# Varying a minibinder against the LexA repressor

The target was the LexA repressor from Planctomycetaceae, possibly just one domain of it, and the binder was a 73-residue miniprotein.

Target sequence: MKRLTEKQKSILSFIRVYIAKMGYSPTVREIGNAFGMRSTNGVSDHLKALERKGRLKRIETMPRGIELVEVPLKLRFCGVVE

Starting binder: QAERLINRGLRIARRAEAKGLIRKTERTNDLIGEFAVDLMVMPKATAERRFTAELDAVEALVNALKPGQDDDQ

Backbone model:
Amino acid sequence: MKRLTEKQKSILSFIRVYIAKMGYSPTVREIGNAFGMRSTNGVSDHLKALERKGRLKRIETMPRGIELVEVPLKLRFCGVVE
Amino acid sequence: QAERLINRGLRIARRAEAKGLIRKTERTNDLIGEFAVDLMVMPKATAERRFTAELDAVEALVNALKPGQDDDQ
């Protein structure tokens, strides 16, 4: 199993909730501000890890280019995807 | 402050993970994400009070449950 750190799980949850409430994804800057990270490089490293682990896709040239990889409820119940 | 509460939430999540409490770990990380968004869409004091109450509840459960105990509550 590809383990996410607790911070990476929290960032993923923030992105999911943000999109649900706002209708568009957060920017790298907004994620950094929410988690008290002053460097966007640190935020980008976490996002790269999440993308490498298949939890999101990213178009880095778009300020709001983060897209979550959705997991169907049926597969979630079966434990196939985290 | 908000940063302090997020760090508390992360500590609770790590404790839950160390005890093998899968559902409590997921719940705690979801609460952190919700709090981070709430700070952007509601008064800061309201978001902090709500998050603190949720952390108190989940921490009590994490502390009371034994390692590996079924935690689907």
């Amino acid at each position: 199993m590809k383990r996410l750190t607790e911070k990476q799980k929290s960032i993923l949850s923030f992105i999911r909730v943000y999109i649900a409430k706002m209708g568009y994804s957060p920017t790298v800057r907004e994620i950094g501000n929410a988690f008290g990270m002053r460097s966007t490089n640190g935020v980008s490293d976490h996002l790269k890890a999440l993308e490498r682990k298949g939890r999101l896709k990213r178009i880095e040239t778009m300020p709001r280019g983060i897209e979550l990889v959705e997991v169907p409820l049926k597969l979630r119940f079966c434990g196939v995807v985290e | 402050q908000a940063e302090r509460l997020i760090n508390r939430g992360l500590r609770i999540a790590r404790r839950a993970e160390a005890k093998g409490l899968i559902r409590k770990t997921e719940r705690t990380n979801d609460l952190i994400g919700e709090f981070a968004v709430d700070l952007m869409v509601m008064p800061k004091a309201t978001a902090e009070r709500r998050f603190t109450a949720e952390l108190d509840a989940v921490e009590a459960l994490v502390n009371a449950l034994k390692p590996g105990q079924d935690d689907d509550q």

The site was mostly helical. It had a polar stretch, including target Arg3, Glu6, Ser10 and Ser13, beside a hydrophobic patch formed by target Phe14, Val17, Tyr18 and Phe35. The binder lay against it with helices 1 and 2.

All structures were computed, and every binding outcome was a prediction from a modelled interface, not a measurement. Each round made one mutation in the best design so far and was compared with that design; only improvements were carried forward.

## Round 1: p.Asn29Gln

Swapping in p.Asn29Gln gave a weaker predicted binder. On binder helix 2, Asn29 had hydrogen-bonded to target Glu6 and Ser10 and rested against Lys9. The variant could not be placed reliably. Glutamine carries the same amide one carbon farther out, so these bonds probably depended on reach.

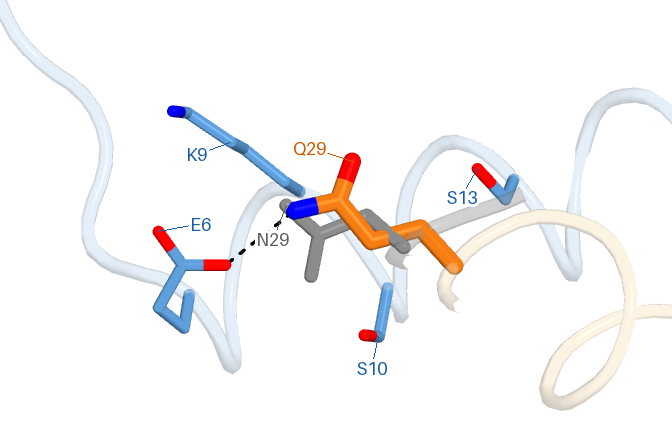
The p.Asn29Gln site with target Glu6, Lys9, Ser10 and Ser13, showing the old side chain in gray, the new in orange and target residues in blue. The close-ups each come from a single predicted structure, whose polar contacts are dashed; the text follows the consensus of the predictions, so the two can differ.

## Round 2: p.Ala13Arg

Introduced into the starting binder, p.Ala13Arg was a setback for predicted binding. Ala13, on binder helix 1, had sat against target Glu6. Arginine might seem a natural partner for that acid, but no dependable binding arrangement emerged, suggesting too little room for a long side chain.

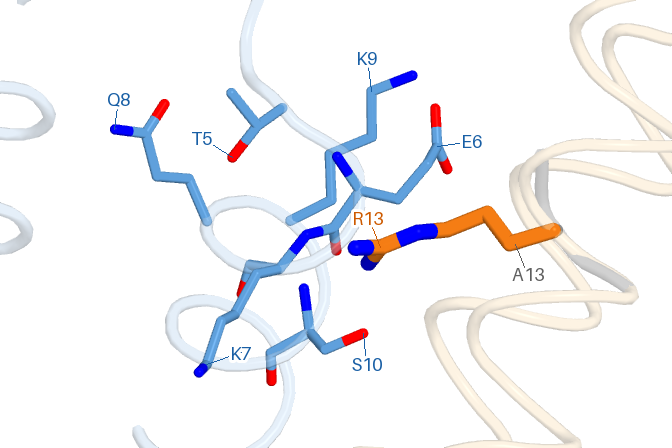
The p.Ala13Arg variant laid onto the earlier pose, with target Thr5 through Ser10.

## Round 3: p.Glu17Asp

Predicted affinity improved with p.Glu17Asp, and the mutation was kept. At this helix 1 position, both acids formed a salt bridge with target Arg3 while lying near the like-charged target Glu6. The shorter aspartate may have balanced attraction and repulsion better, but the unchanged contacts did not explain the gain.

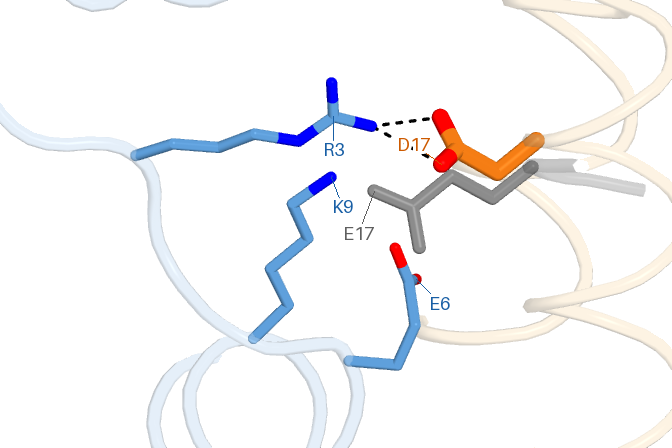
The p.Glu17Asp site with target Arg3, Glu6 and Lys9.

## Round 4: p.Ile6Val

With p.Ile6Val swapped in, the binder was predicted to bind more weakly. Ile6, on binder helix 1, had leaned on target Phe35, whereas valine only grazed the ring. Being one carbon smaller, it probably covered less of this hydrophobic surface.

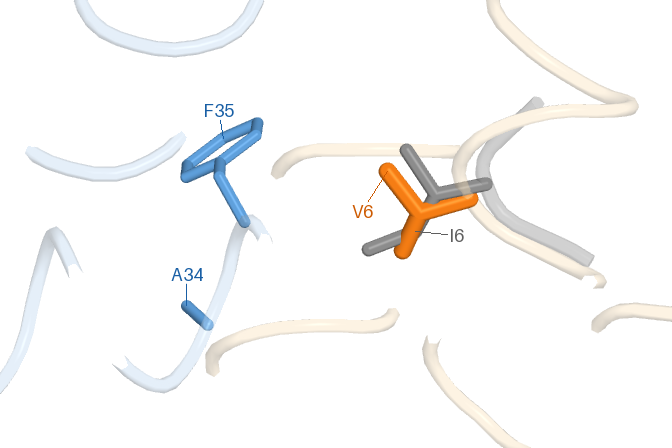
The p.Ile6Val site with target Ala34 and Phe35.

## Round 5: p.Ile22Asp

In this binder, p.Ile22Asp was a neutral change for predicted binding and was not kept. Neither side chain at this helix 2 position made lasting contact with the target, which likely explained why trading a hydrocarbon for a charge mattered so little.

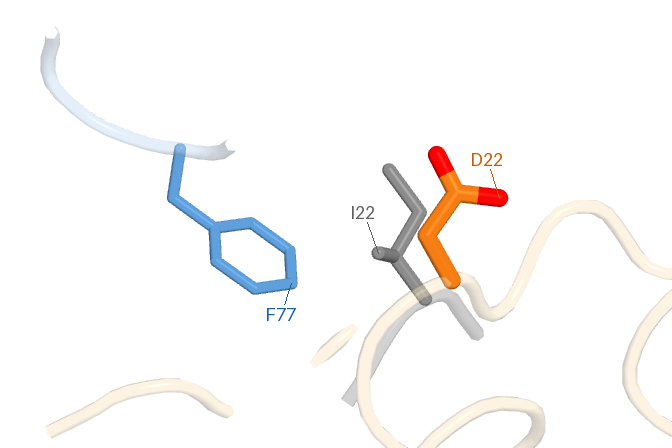
The p.Ile22Asp site with target Phe77.

## Round 6: p.Val37Phe

For p.Val37Phe, the affinity prediction was a large improvement, and the variant became the best design so far. Val37, on binder helix 2, had touched target Phe14, Val17, Tyr18 and Lys21. Phenylalanine retained those partners and also reached target Met22. Its broad ring plausibly filled this aromatic, largely hydrophobic patch more completely.

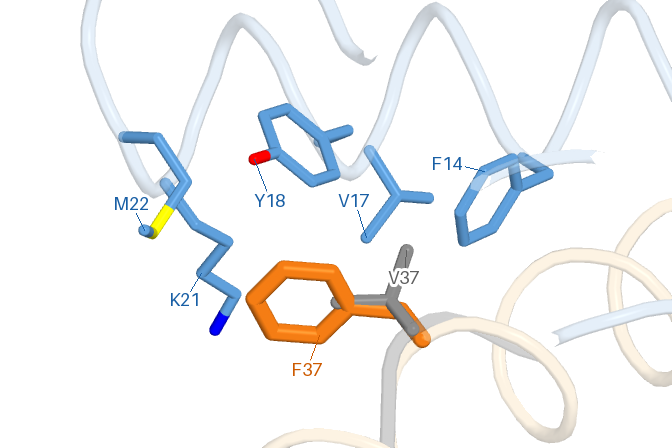
The p.Val37Phe site with target Phe14, Val17, Tyr18, Lys21 and Met22.

## Round 7: p.Phe37Ile

Swapping in p.Phe37Ile left a far weaker predicted binder. Without the ring that had spanned target Phe14 to Met22, the model found no trustworthy placement. Hydrophobicity alone apparently could not replace phenylalanine's size and shape, although the contacts did not explain why the similar valine had supported a defined complex.

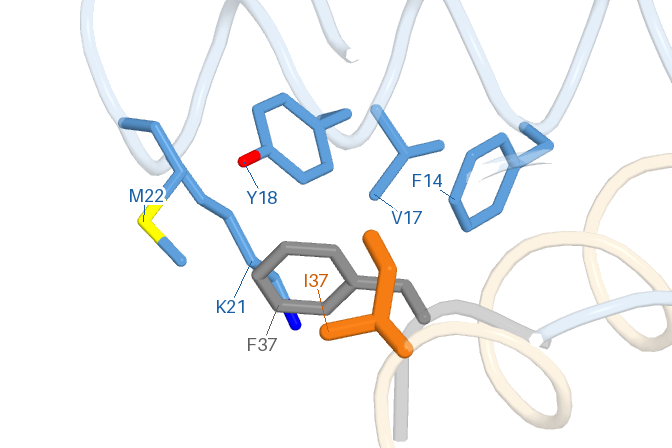
The p.Phe37Ile site with target Phe14, Val17, Tyr18, Lys21 and Met22.

## Round 8: p.Leu10Ala

Introducing p.Leu10Ala was a large setback for modelled binding. Leu10, on binder helix 1, had lain against target Glu6 and Lys7; alanine scarcely reached Glu6.

Binder Ile6 and Ala13 also lost their packing, and binder Asn29 lost its hydrogen bond to target Ser10 while gaining a backbone hydrogen bond with target Ser13. Charged residues have carbon stems that can support packing, and leucine may have used these to seat the helix.

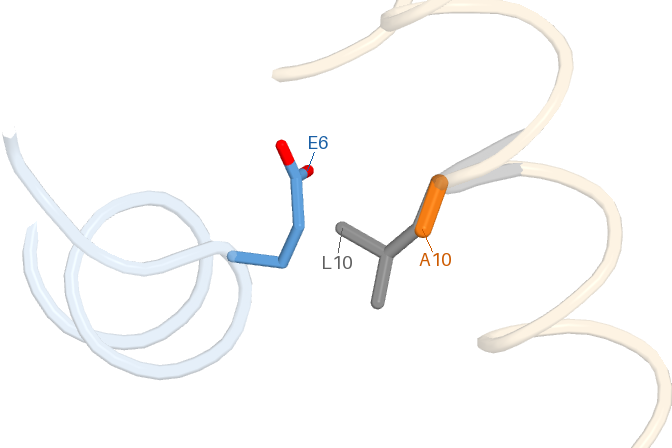
The p.Leu10Ala site with target Glu6, the old binder laid onto the new pose.

## Round 9: p.Ile6Trp

Computed affinity fell steeply with p.Ile6Trp. Tryptophan kept the contact with target Phe35 and added Ala34, and other contacts appeared, including a salt bridge from binder Arg14 to target Glu6. However, binder Leu10 came away from target Lys7, and binder Ala13 from target Glu6. The bulky ring probably displaced helix 1. Taken with valine, this suggested a narrow size preference.

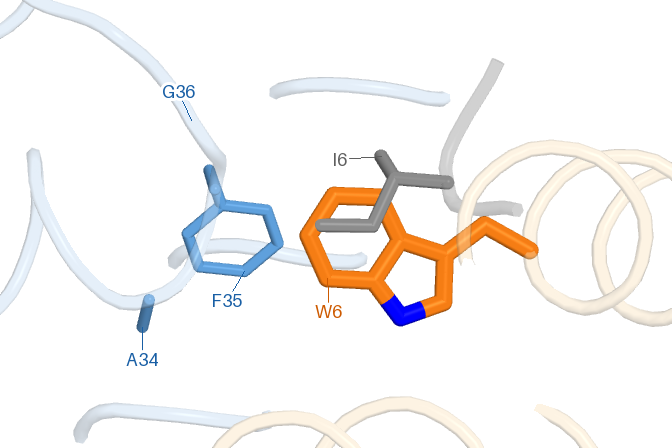
The p.Ile6Trp site with target Ala34, Phe35 and Gly36.

## Round 10: p.Phe37Gln

With p.Phe37Gln in place, the binder ended up much weaker in the prediction. Its position on the target was uncertain, so new contacts could not be read. A polar amide was presumably a poor substitute for a ring nestled against target Phe14, Val17 and Tyr18.

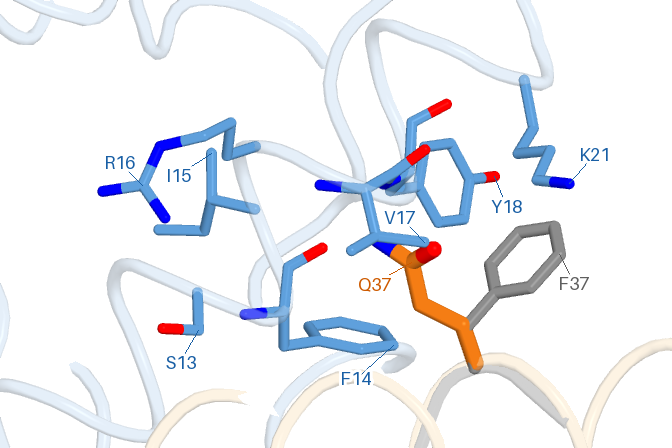
The p.Phe37Gln variant laid onto the earlier pose, with target residues including Phe14, Val17, Tyr18 and Lys21.

## Round 11: p.Ala36Met

Introduced into helix 2, p.Ala36Met was a major setback for predicted binding. Binder Ala36 had fitted against target Phe14 and Phe35, and methionine additionally reached target Ala34. Despite gains elsewhere, including binder Glu26 against target Leu73, binder Ile6, Leu10 and Ala13 lost their respective contacts with target Phe35, Lys7 and Glu6. The longer side chain seemed to act as a wedge.

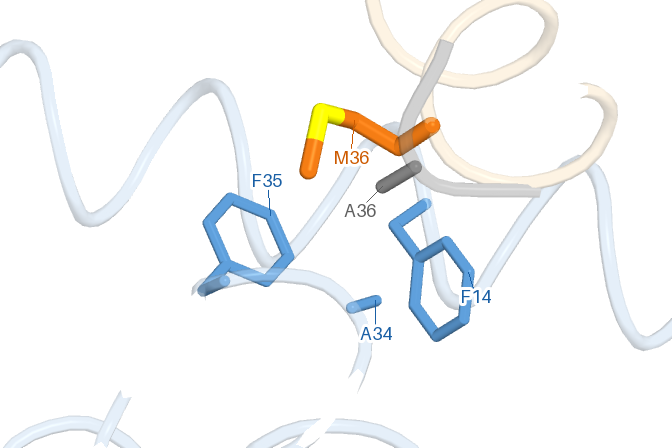
The p.Ala36Met site with target Phe14, Ala34 and Phe35.

## Round 12: p.Arg14Glu

Predicted affinity with p.Arg14Glu stayed about level with the best design so far, so arginine remained. Both side chains rested against target Glu6 from helix 1. Tolerance of a charge reversal suggested that this contact owed little to electrostatics.

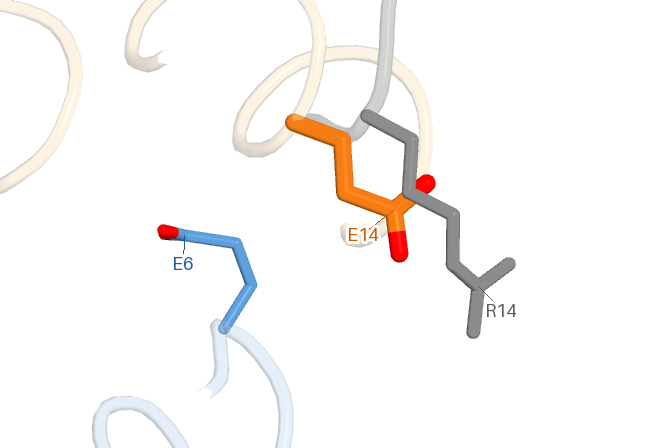
The p.Arg14Glu site with target Glu6.

## Round 13: p.Asn29Lys

Swapping in p.Asn29Lys produced a far weaker predicted binder. Lysine could in principle have paired with target Glu6, but the complex could not be modelled with confidence. As with glutamine, a longer side chain probably failed to reproduce asparagine's hydrogen bonds to target Glu6 and Ser10.

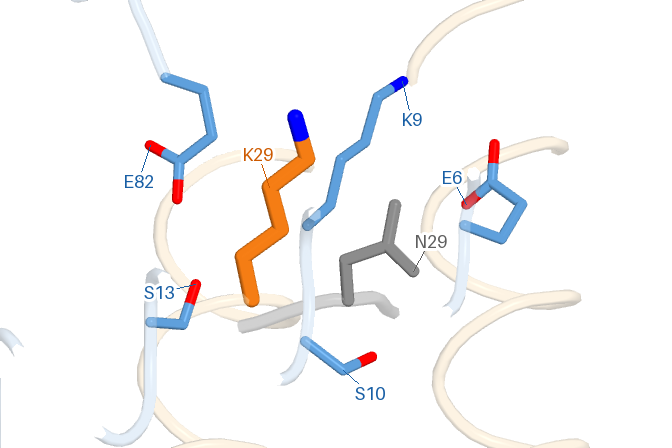
The p.Asn29Lys site with target residues including Glu6, Lys9, Ser10 and Ser13.

## Round 14: p.Glu34Gln

Introduced into this binder, p.Glu34Gln improved predicted binding and was carried forward. Both side chains only brushed target Val17 from helix 2, but elsewhere binder Glu26 gained a salt bridge with target Arg76. The benefit of removing the charge may therefore have been indirect.

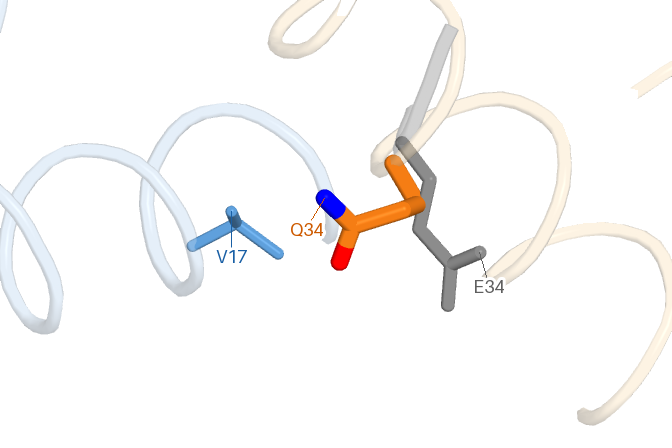
The p.Glu34Gln site with target Val17.

## Round 15: p.Ala36Ile

For p.Ala36Ile, the affinity prediction was a large decline. Like methionine, isoleucine added target Ala34 to the contacts with Phe14 and Phe35, and binder Arg14 formed a salt bridge with target Glu6. The same packing by binder Ile6, Leu10 and Ala13 disappeared. Similar losses from differently shaped side chains pointed to bulk as the cause.

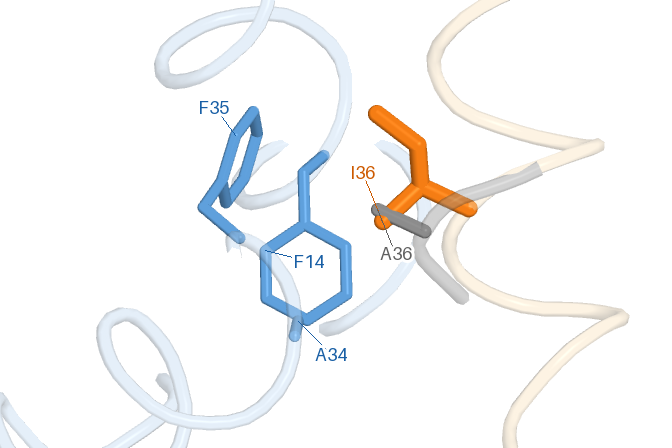
The p.Ala36Ile site with target Phe14, Ala34 and Phe35.

## Round 16: p.Ala13Arg

Swapped into a design now carrying Asp17, Gln34 and Phe37, p.Ala13Arg gave a much weaker predicted binder. Replacing the alanine beside target Glu6 again left the binding arrangement unresolved. The intervening mutations had apparently made no room for arginine.

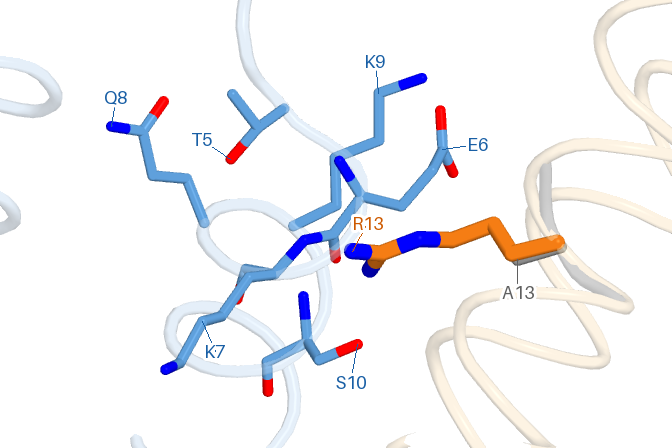
The p.Ala13Arg variant superimposed on the earlier pose, with target Thr5 through Ser10.

## Round 17: p.Phe37Lys

Introducing p.Phe37Lys was a severe setback for computed binding. No reliable complex emerged. Lysine probably sacrificed the ring's packing against target Phe14 and Tyr18 while bringing a positive charge close to target Lys21.

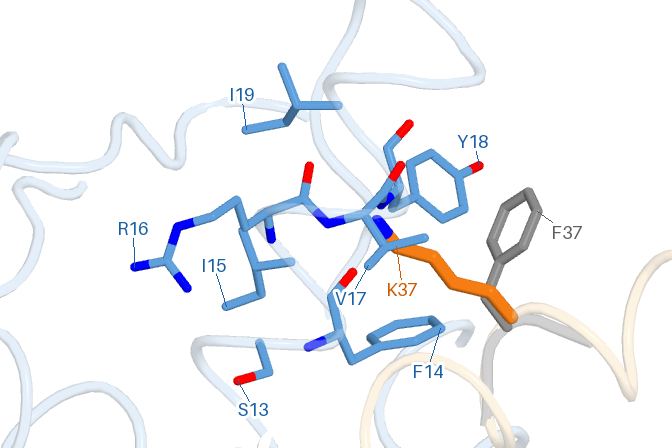
The p.Phe37Lys variant laid onto the earlier pose, with target Ser13 through Ile19.

## The best design

The best design overall came from round 14 and carried p.Glu17Asp/p.Glu34Gln/p.Val37Phe. Its predicted binding was far better than that of the start, and its interface was modelled with confidence.

Final binder: QAERLINRGLRIARRADAKGLIRKTERTNDLIGQFAFDLMVMPKATAERRFTAELDAVEALVNALKPGQDDDQ

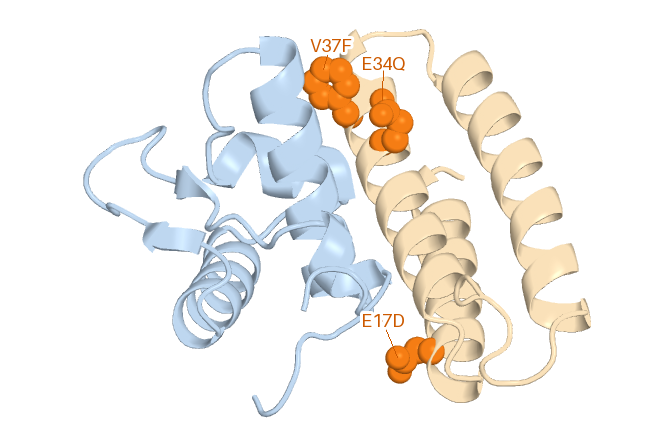
The whole final complex, with the target pale blue, the binder pale orange and side chains that differ from the start as orange spheres.

## What this target wants from a binder

On the hydrophobic patch, the predictions favored an aromatic ring at binder position 37, where phenylalanine far outranked valine, isoleucine, glutamine and lysine. Nearby, they favored the binder's small Ala36 and medium-sized Ile6 against target Phe35.

Along the polar stretch, they favored binder Leu10 and compact Ala13 for packing, Asn29 as a short hydrogen-bonding amide, and Asp17 as a short acid facing target Arg3. At the binder's edge, neutral Gln34 was preferred to glutamate, while positions 14 and 22 tolerated the changes tried. Binder Glu26, Asp30 and Met40 also contacted the target but were never varied.

The predictions argued against adding bulk at binder positions 6, 13 and 36, trimming 6 or 10, lengthening 29, or removing the ring at 37. New contacts from a larger side chain did not pay off when helix 1 lost its packing.